Client: The target is a pyridoxamine 5'-phosphate oxidase N-terminal domain-containing protein, and the binder is an antibody Fv.

Target sequence: MDAWTALGEGKYLLVTTFKRDGTPVATPVWVAVDGTDLVFWTVRDSWKVKRLRRDPRVEVGPSDLRGNPLGPSTAARARLLDDPTSERVRRLIQRKYGILGRLTIGGSRLRRGTKGTIGVAISQDPPPA

Starting design: VH: QITLKESGPTLVKPTQTLTLTCTFSGFTLSPGRVFISWIRQPPGKALEWLALISSYGFSYNNPSLKSRLTVTKDTSKNQVVLTMTNMDPVDTATYYCARLDIEQPFDYWGQGTLVTVSS VL: DIQMTQSPSSLSTSVGDRVTITCRASQGNIFYLAWYQQKPGKAPKLLIYEGSRLGSGVASRFSGSGSGTDFTFTISSLQPEDVATYFCQQNLGDDFTFGQGTKLEIK

Predicted structure:
Amino acid sequence: MDAWTALGEGKYLLVTTFKRDGTPVATPVWVAVDGTDLVFWTVRDSWKVKRLRRDPRVEVGPSDLRGNPLGPSTAARARLLDDPTSERVRRLIQRKYGILGRLTIGGSRLRRGTKGTIGVAISQDPPPA
Amino acid sequence: QITLKESGPTLVKPTQTLTLTCTFSGFTLSPGRVFISWIRQPPGKALEWLALISSYGFSYNNPSLKSRLTVTKDTSKNQVVLTMTNMDPVDTATYYCARLDIEQPFDYWGQGTLVTVSS
Amino acid sequence: DIQMTQSPSSLSTSVGDRVTITCRASQGNIFYLAWYQQKPGKAPKLLIYEGSRLGSGVASRFSGSGSGTDFTFTISSLQPEDVATYFCQQNLGDDFTFGQGTKLEIK
């Protein structure tokens, strides 16, 4: 299993997004592997999503639940997903995290509606030619 | 301060329906984070999770028992009600209600109530 | 369906001794493993969550470690009040399942 896929198999992924002034903001998220992408879901009306709309650059690494890094970070790029793909991400998270995943996603859907959250895909850049 | 307390009958006959009430205080339920759960323990045996319910009345039952269990929230009383149908002597156990916090599962428990199923 | 197997089923040891209890899951990559203490006639008390994090108000002599399917619970120096049954619990499957318990006694 390569280092990139291993990031998606861990308990938490530390996702770093950047403010306009370049200040990094690191957030631990639940993560799944979706083909060659790492995927997570988050609140649509969050600062993380606002940053990603402006600047798709991220850094990702393994994390604990409090956001302490457990290893080195890797540069990557994120994209916000459409509604059908976001629903697939929610199913992937539910499968990975079991009953707690189902409770967390179900509760968020009741509180915020299905469109209150959004999936995010993170792609590893190909090496230069 | 967080408290939970179970109440209901301590003796039921085989085939009867058990109804237990959990009265709680000191916290609020929240979707996706804080739930009330029912857990039982037969004498000398392992704990068995039964069901949970959310602040909006969404419930989820242990798949092995789901057709026998109903969990409802009693509006305005800070109470959750477990109903379990077709009781059998093997259902003799101490029944607990507990708070489920998604990050610290089952962090607060009631004292439990022993329910005996016999003729 | 995930089965939790604890070892040993019972243990008798002396005050001050180090106690080690293990819990093994039949499958999966367990992230949210918890350990509970239960004294006779009482409800369980949460000691450890997420495999290694100490519950609120829990003495520092209790600890947990492990990942994946193999987990260890440790009491660094056994105290008389630690006589109890200890259970692990997982939440990866379709339900919450508990280990069968380890009864801890003082010689």

What is the site like?

Consultant: It centers on a helical stretch with hydrophobic I99, L100 and L103 and basic R102, R111 and R112. Target loops add K11, Y12, W30, L65 and R66. All structures and binding outcomes here come from computation, not experiment.

Antibody residues carry HC or LC for heavy or light chain, numbered sequentially along each chain rather than by an antibody scheme. Each round compares a variant with the parent sequence, the best design so far.

Client: Would swapping the starting design for the LC D95W variant improve our hit?

Consultant: No, it's predicted to be a lateral change. This CDR-L3 position only grazes target I99 as either aspartate or tryptophan, so the large ring appears to find nothing to grip. Hydrogen bonds from CDR-L1 to target K11, Y12 and W30 disappear without an evident penalty. The parent sequence stays.

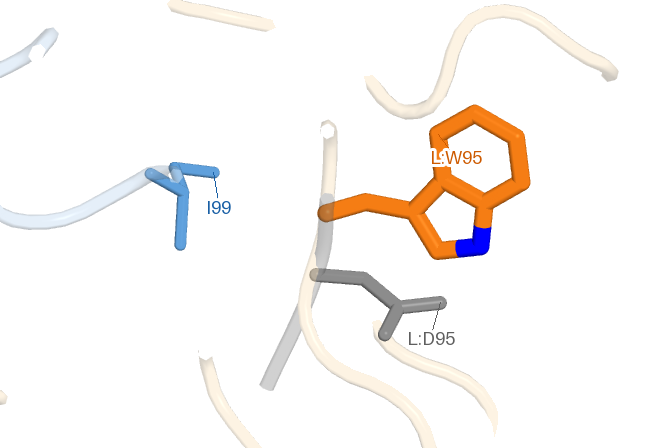
LC D95W is shown near target I99, with the old side chain gray, the new one orange and target residues blue. Throughout, dashed lines are the polar contacts of just the one model drawn; only those that persist from model to model count as bonds in the text.

Client: So if I introduce LC E50F, does binding go down?

Consultant: No, predicted binding holds steady. This CDR-L2 residue trades a salt bridge with target K11 for packing against target L65. Elsewhere, HC P31 meets target R111 and LC Y32 meets target Y97. The added packing may simply offset the lost charge pair, and the edit is not kept.

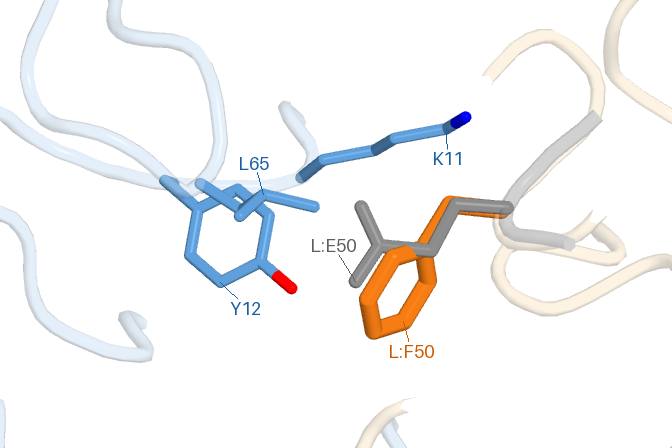
LC E50F is shown with target K11, Y12 and L65.

Client: Label HC L100E + LC D95T + LC F96Y as gain, loss or neutral for binding.

Consultant: A large predicted loss, so none is kept. In the parent sequence, LC F96 in CDR-L3 rests against target I99 and L100, while HC L100 in CDR-H3 brushes target L103 and LC D95 brushes target I99. The variant has no reliable modelled placement. Adding a charge and a hydroxyl beside this hydrophobic patch could be costly, but no single edit can be blamed.

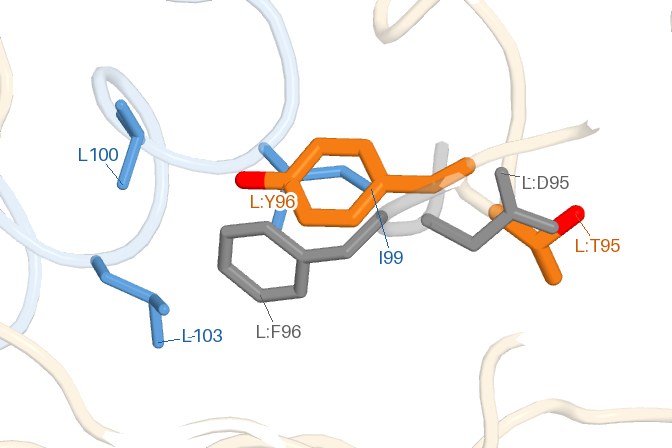
LC F96Y + LC D95T is shown with target I99, L100 and L103.

Client: Would HC Y60F + LC F31H + LC N91D improve on the parent sequence?

Consultant: No, it's a predicted setback, and the parent sequence stands. Beforehand, HC Y60 in CDR-H2 lies against target I99, LC N91 in CDR-L3 against target L100, and LC F31 in CDR-L1 against target G10, K11, K96 and Y97. The variant's pose is too uncertain to read new contacts. An aspartate beside leucine may be unfavorable, though these edits are not separated here.

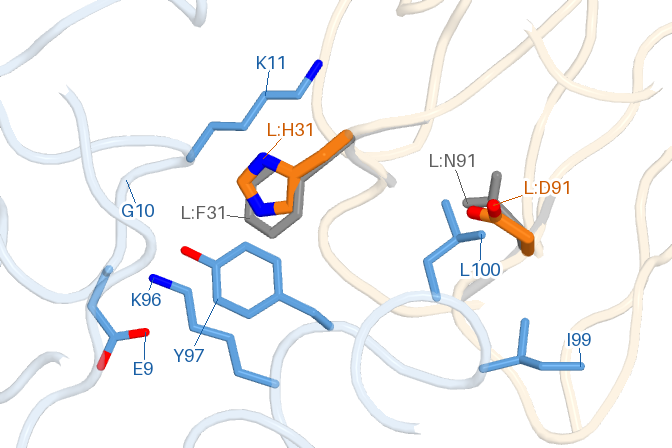
LC F31H + LC N91D is laid onto the earlier design's pose, with target E9, G10, K11, K96, Y97, I99 and L100.

Client: If I introduce HC F58M, does binding drop?

Consultant: No, it's expected to stay level. The CDR-H2 phenylalanine skims target L103 and L110, whereas flexible methionine settles against L110. One hydrophobic side chain seems to serve about as well as the other, so phenylalanine stays.

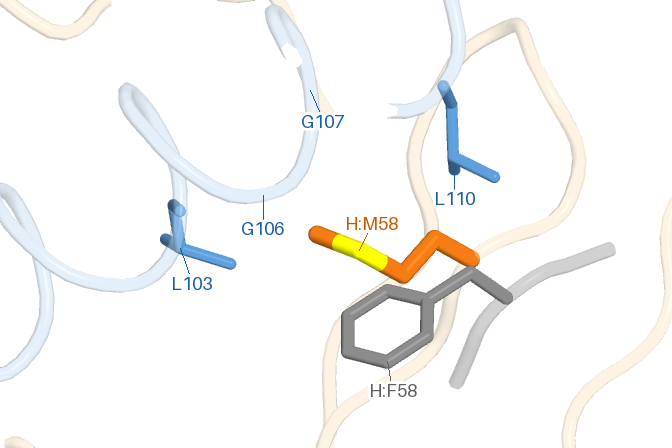
HC F58M is shown with target L103, G106, G107 and L110.

Client: Is HC Y56F a gain, a loss or neutral?

Consultant: Neutral, by prediction. Either ring at this CDR-H2 position leans on target L110, suggesting that the hydroxyl matters little. A hydrogen bond appears between LC E50 and target Y12 without a clear benefit, and tyrosine stays.

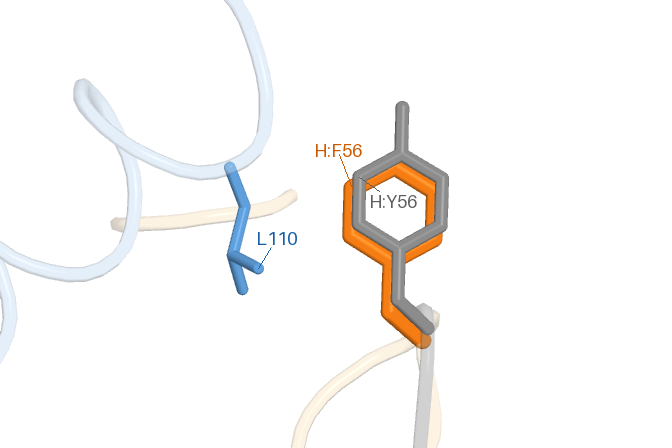
HC Y56F is shown beside target L110.

Client: Would swapping the parent sequence for the HC E103P variant improve our hit?

Consultant: Yes, a large predicted improvement, and it becomes the parent sequence. The CDR-H3 glutamate has no consistent partner, while proline packs against target L65. Target Y12 also gains packing from LC Y32 and a hydrogen bond from LC E50. A compact nonpolar ring probably suits that leucine better than a carboxylate, and proline may also steady the loop by restricting its backbone.

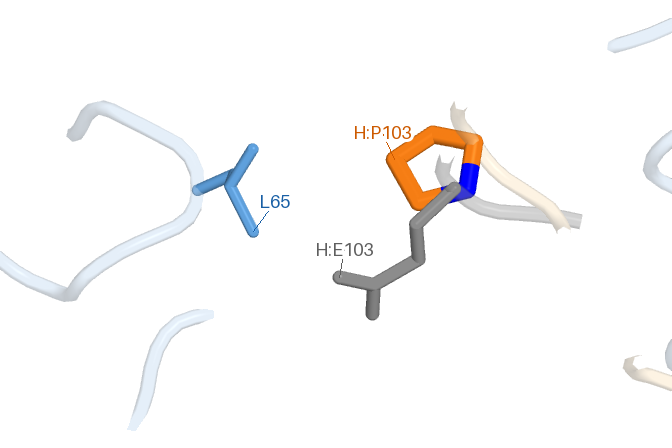
HC E103P is shown beside target L65.

Client: So if I add LC Y32V, does binding go down?

Consultant: Yes, predicted binding drops sharply. This CDR-L1 tyrosine hydrogen-bonds to target Y12 and W30 and packs against both, as well as target L100. Valine, short and without a hydroxyl, only just reaches that leucine. HC L100 picks up contact with target L100, but HC Y60 loses target I99 and LC F31 loses target G10. Tyrosine stays, its reach and polar tip apparently hard to replace.

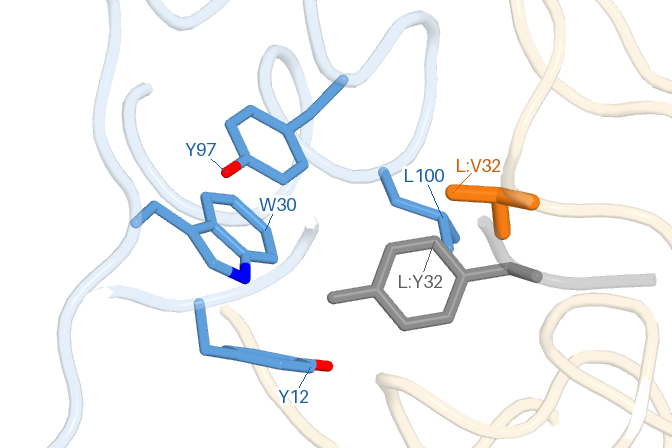
LC Y32V is shown with target Y12, W30, Y97 and L100.

Client: How would you label HC I102R: gain, loss or neutral?

Consultant: A predicted loss. The CDR-H3 isoleucine sits against target L100 and L103. Arginine keeps the former and adds packing and a hydrogen bond with target T104, but gives up target L103. Packing of HC Y60 on target I99 and LC Y32 on target Y12 also goes. The new polar bond seems a poor trade for hydrophobic fit, so isoleucine stays.

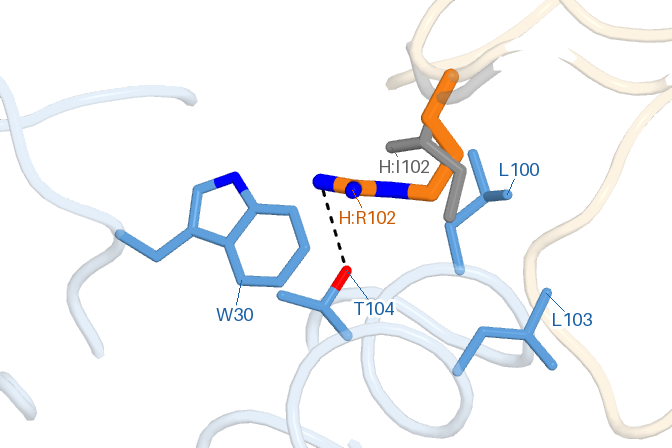
HC I102R is shown with target W30, L100, L103 and T104.

Client: Would moving to HC F35L + HC S54T + LC L92H improve our hit?

Consultant: No, it's a major predicted setback, and none carries forward. HC position 35 in CDR-H1 still packs against target L103, and HC position 54 in CDR-H2, previously without a stable contact, now grazes it. In CDR-L3, leucine's light touch along target R95 through G98 shrinks to K96 with histidine. Elsewhere, HC F58 loses target L110, LC Y32 loses packing on target Y12, and LC N91 loses a backbone hydrogen bond to target I99. That suggests a wider disturbance, with no one edit identifiable as the cause.

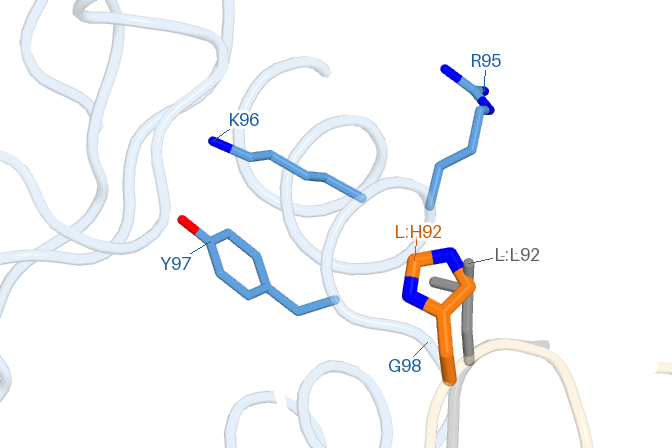
LC L92H is shown with target R95, K96, Y97 and G98.

Client: If I introduce HC G32D + LC R53Y + LC D95M, does binding go down?

Consultant: No, predicted binding goes up, and all three enter the parent sequence. In CDR-H1, glycine hardly engages the helix, whereas aspartate packs against target T104, G107 and S108 and forms a salt bridge with target R112. In CDR-L2, tyrosine removes a positive charge near target R66 and brushes target D64. LC position 95 still only grazes target I99.

Other packing shifts both ways: LC Y32 gains target K11 and LC F96 gains target L103, while HC P31 loses target G107 and HC F58 loses target L110. Better charge matching is plausible, but the credit belongs to the set.

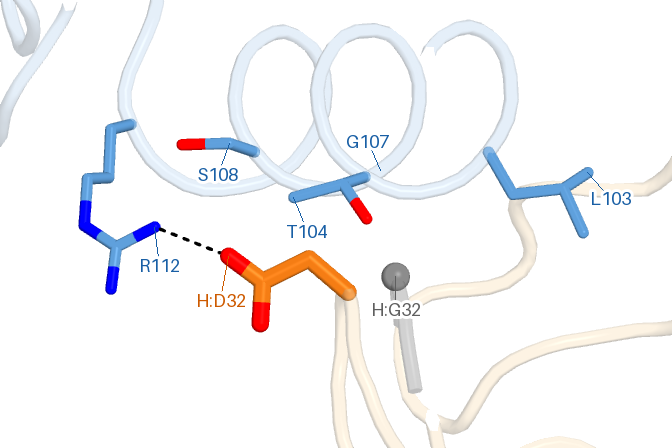
HC G32D is shown with target L103, T104, G107, S108 and R112.

Client: Label LC F31H on its own as gain, loss or neutral.

Consultant: Neutral in the predictions, so phenylalanine stays. Histidine keeps the backbone hydrogen bond to target K11 and packing on target K96, while shedding packing on target G10, K11 and Y97. This hints that round four's setback involves the other edits or the combination, although the parent sequence now differs.

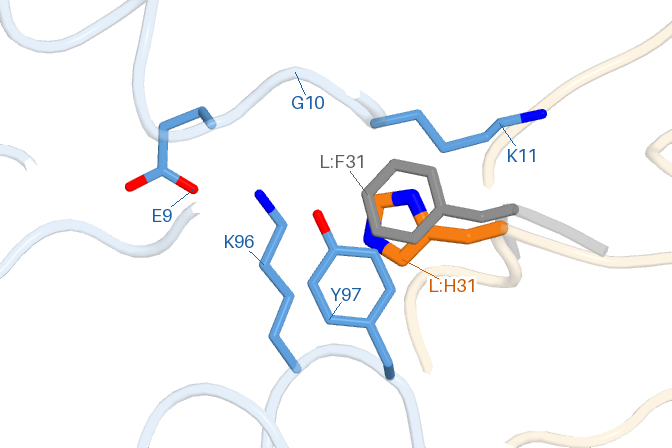
LC F31H is shown with target E9, G10, K11, K96 and Y97.

Client: Would the reversion LC Y53R improve our hit?

Consultant: No, it's computed as a lateral change, and tyrosine stays. The faint contact with target D64 gives way to arginine near target R66 again, with no evident cost from the like charges. Since LC position 95 hardly engages the target, HC G32D looks the likeliest source of round eleven's gain, though no variant isolates it.

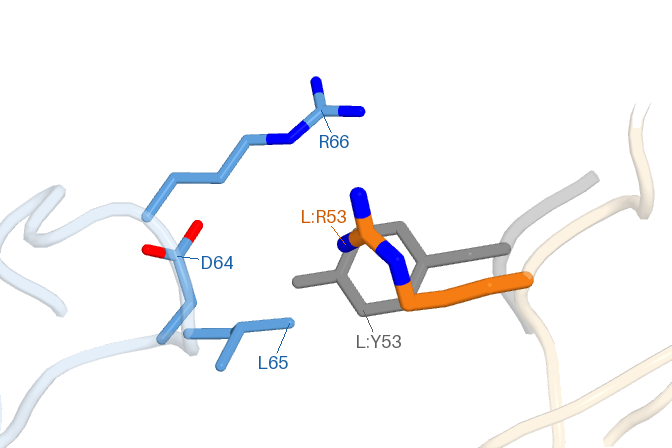
LC Y53R is shown with target D64, L65 and R66.

Client: So if I introduce LC N91Y, does binding fall?

Consultant: No, predicted binding rises, and the edit is kept. Tyrosine packs against target L100, as asparagine does, but the backbone hydrogen bond to target I99 goes. HC L100 now meets target L100, HC I102 meets target W30, and HC D32 adds a backbone hydrogen bond to target T104. Meanwhile, HC W49 loses target I99, and LC F31 loses target G10 and its hydrogen bond to target K11. The larger ring may settle the interface more snugly around the hydrophobic patch.

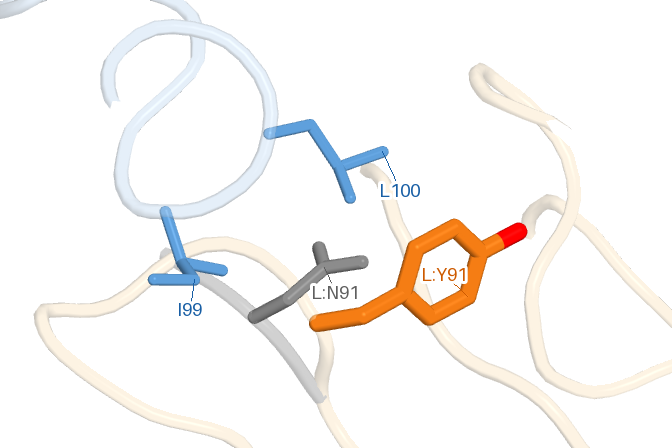
LC N91Y is shown with target I99 and L100.

Client: Which design ranks highest overall?

Consultant: The one carrying HC G32D + HC E103P + LC R53Y + LC N91Y + LC D95M. Its predicted binding is far better than the start's, and its interface is modelled with confidence.

Final design: VH: QITLKESGPTLVKPTQTLTLTCTFSGFTLSPDRVFISWIRQPPGKALEWLALISSYGFSYNNPSLKSRLTVTKDTSKNQVVLTMTNMDPVDTATYYCARLDIPQPFDYWGQGTLVTVSS VL: DIQMTQSPSSLSTSVGDRVTITCRASQGNIFYLAWYQQKPGKAPKLLIYEGSYLGSGVASRFSGSGSGTDFTFTISSLQPEDVATYFCQQYLGDMFTFGQGTKLEIK

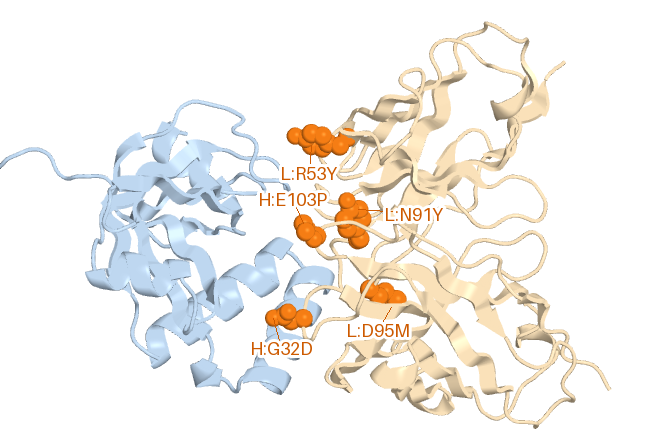
The whole final complex is shown with the target pale blue, the binder pale orange and side chains that differ from the start as orange spheres.

Client: What does this target want from a binder?

Consultant: The predictions favor hydrophobic and aromatic cover over target I99, L100 and L103, supplied by HC F35, HC Y60, HC I102, LC Y91 and LC F96. At the target's loops, they favor proline at HC 103 against L65, and tyrosine at LC 32 hydrogen-bonding to Y12 and W30. An aspartate at HC 32 facing target R112 probably helps too.

HC positions 56 and 58 and LC positions 31, 50, 53 and 95 tolerate the single edits tried. The predictions argue against shrinking LC Y32 to valine or putting arginine at HC 102. More tentatively, because the evidence comes from combined edits, they discourage acidic residues at HC 100 and LC 91, beside the hydrophobic patch.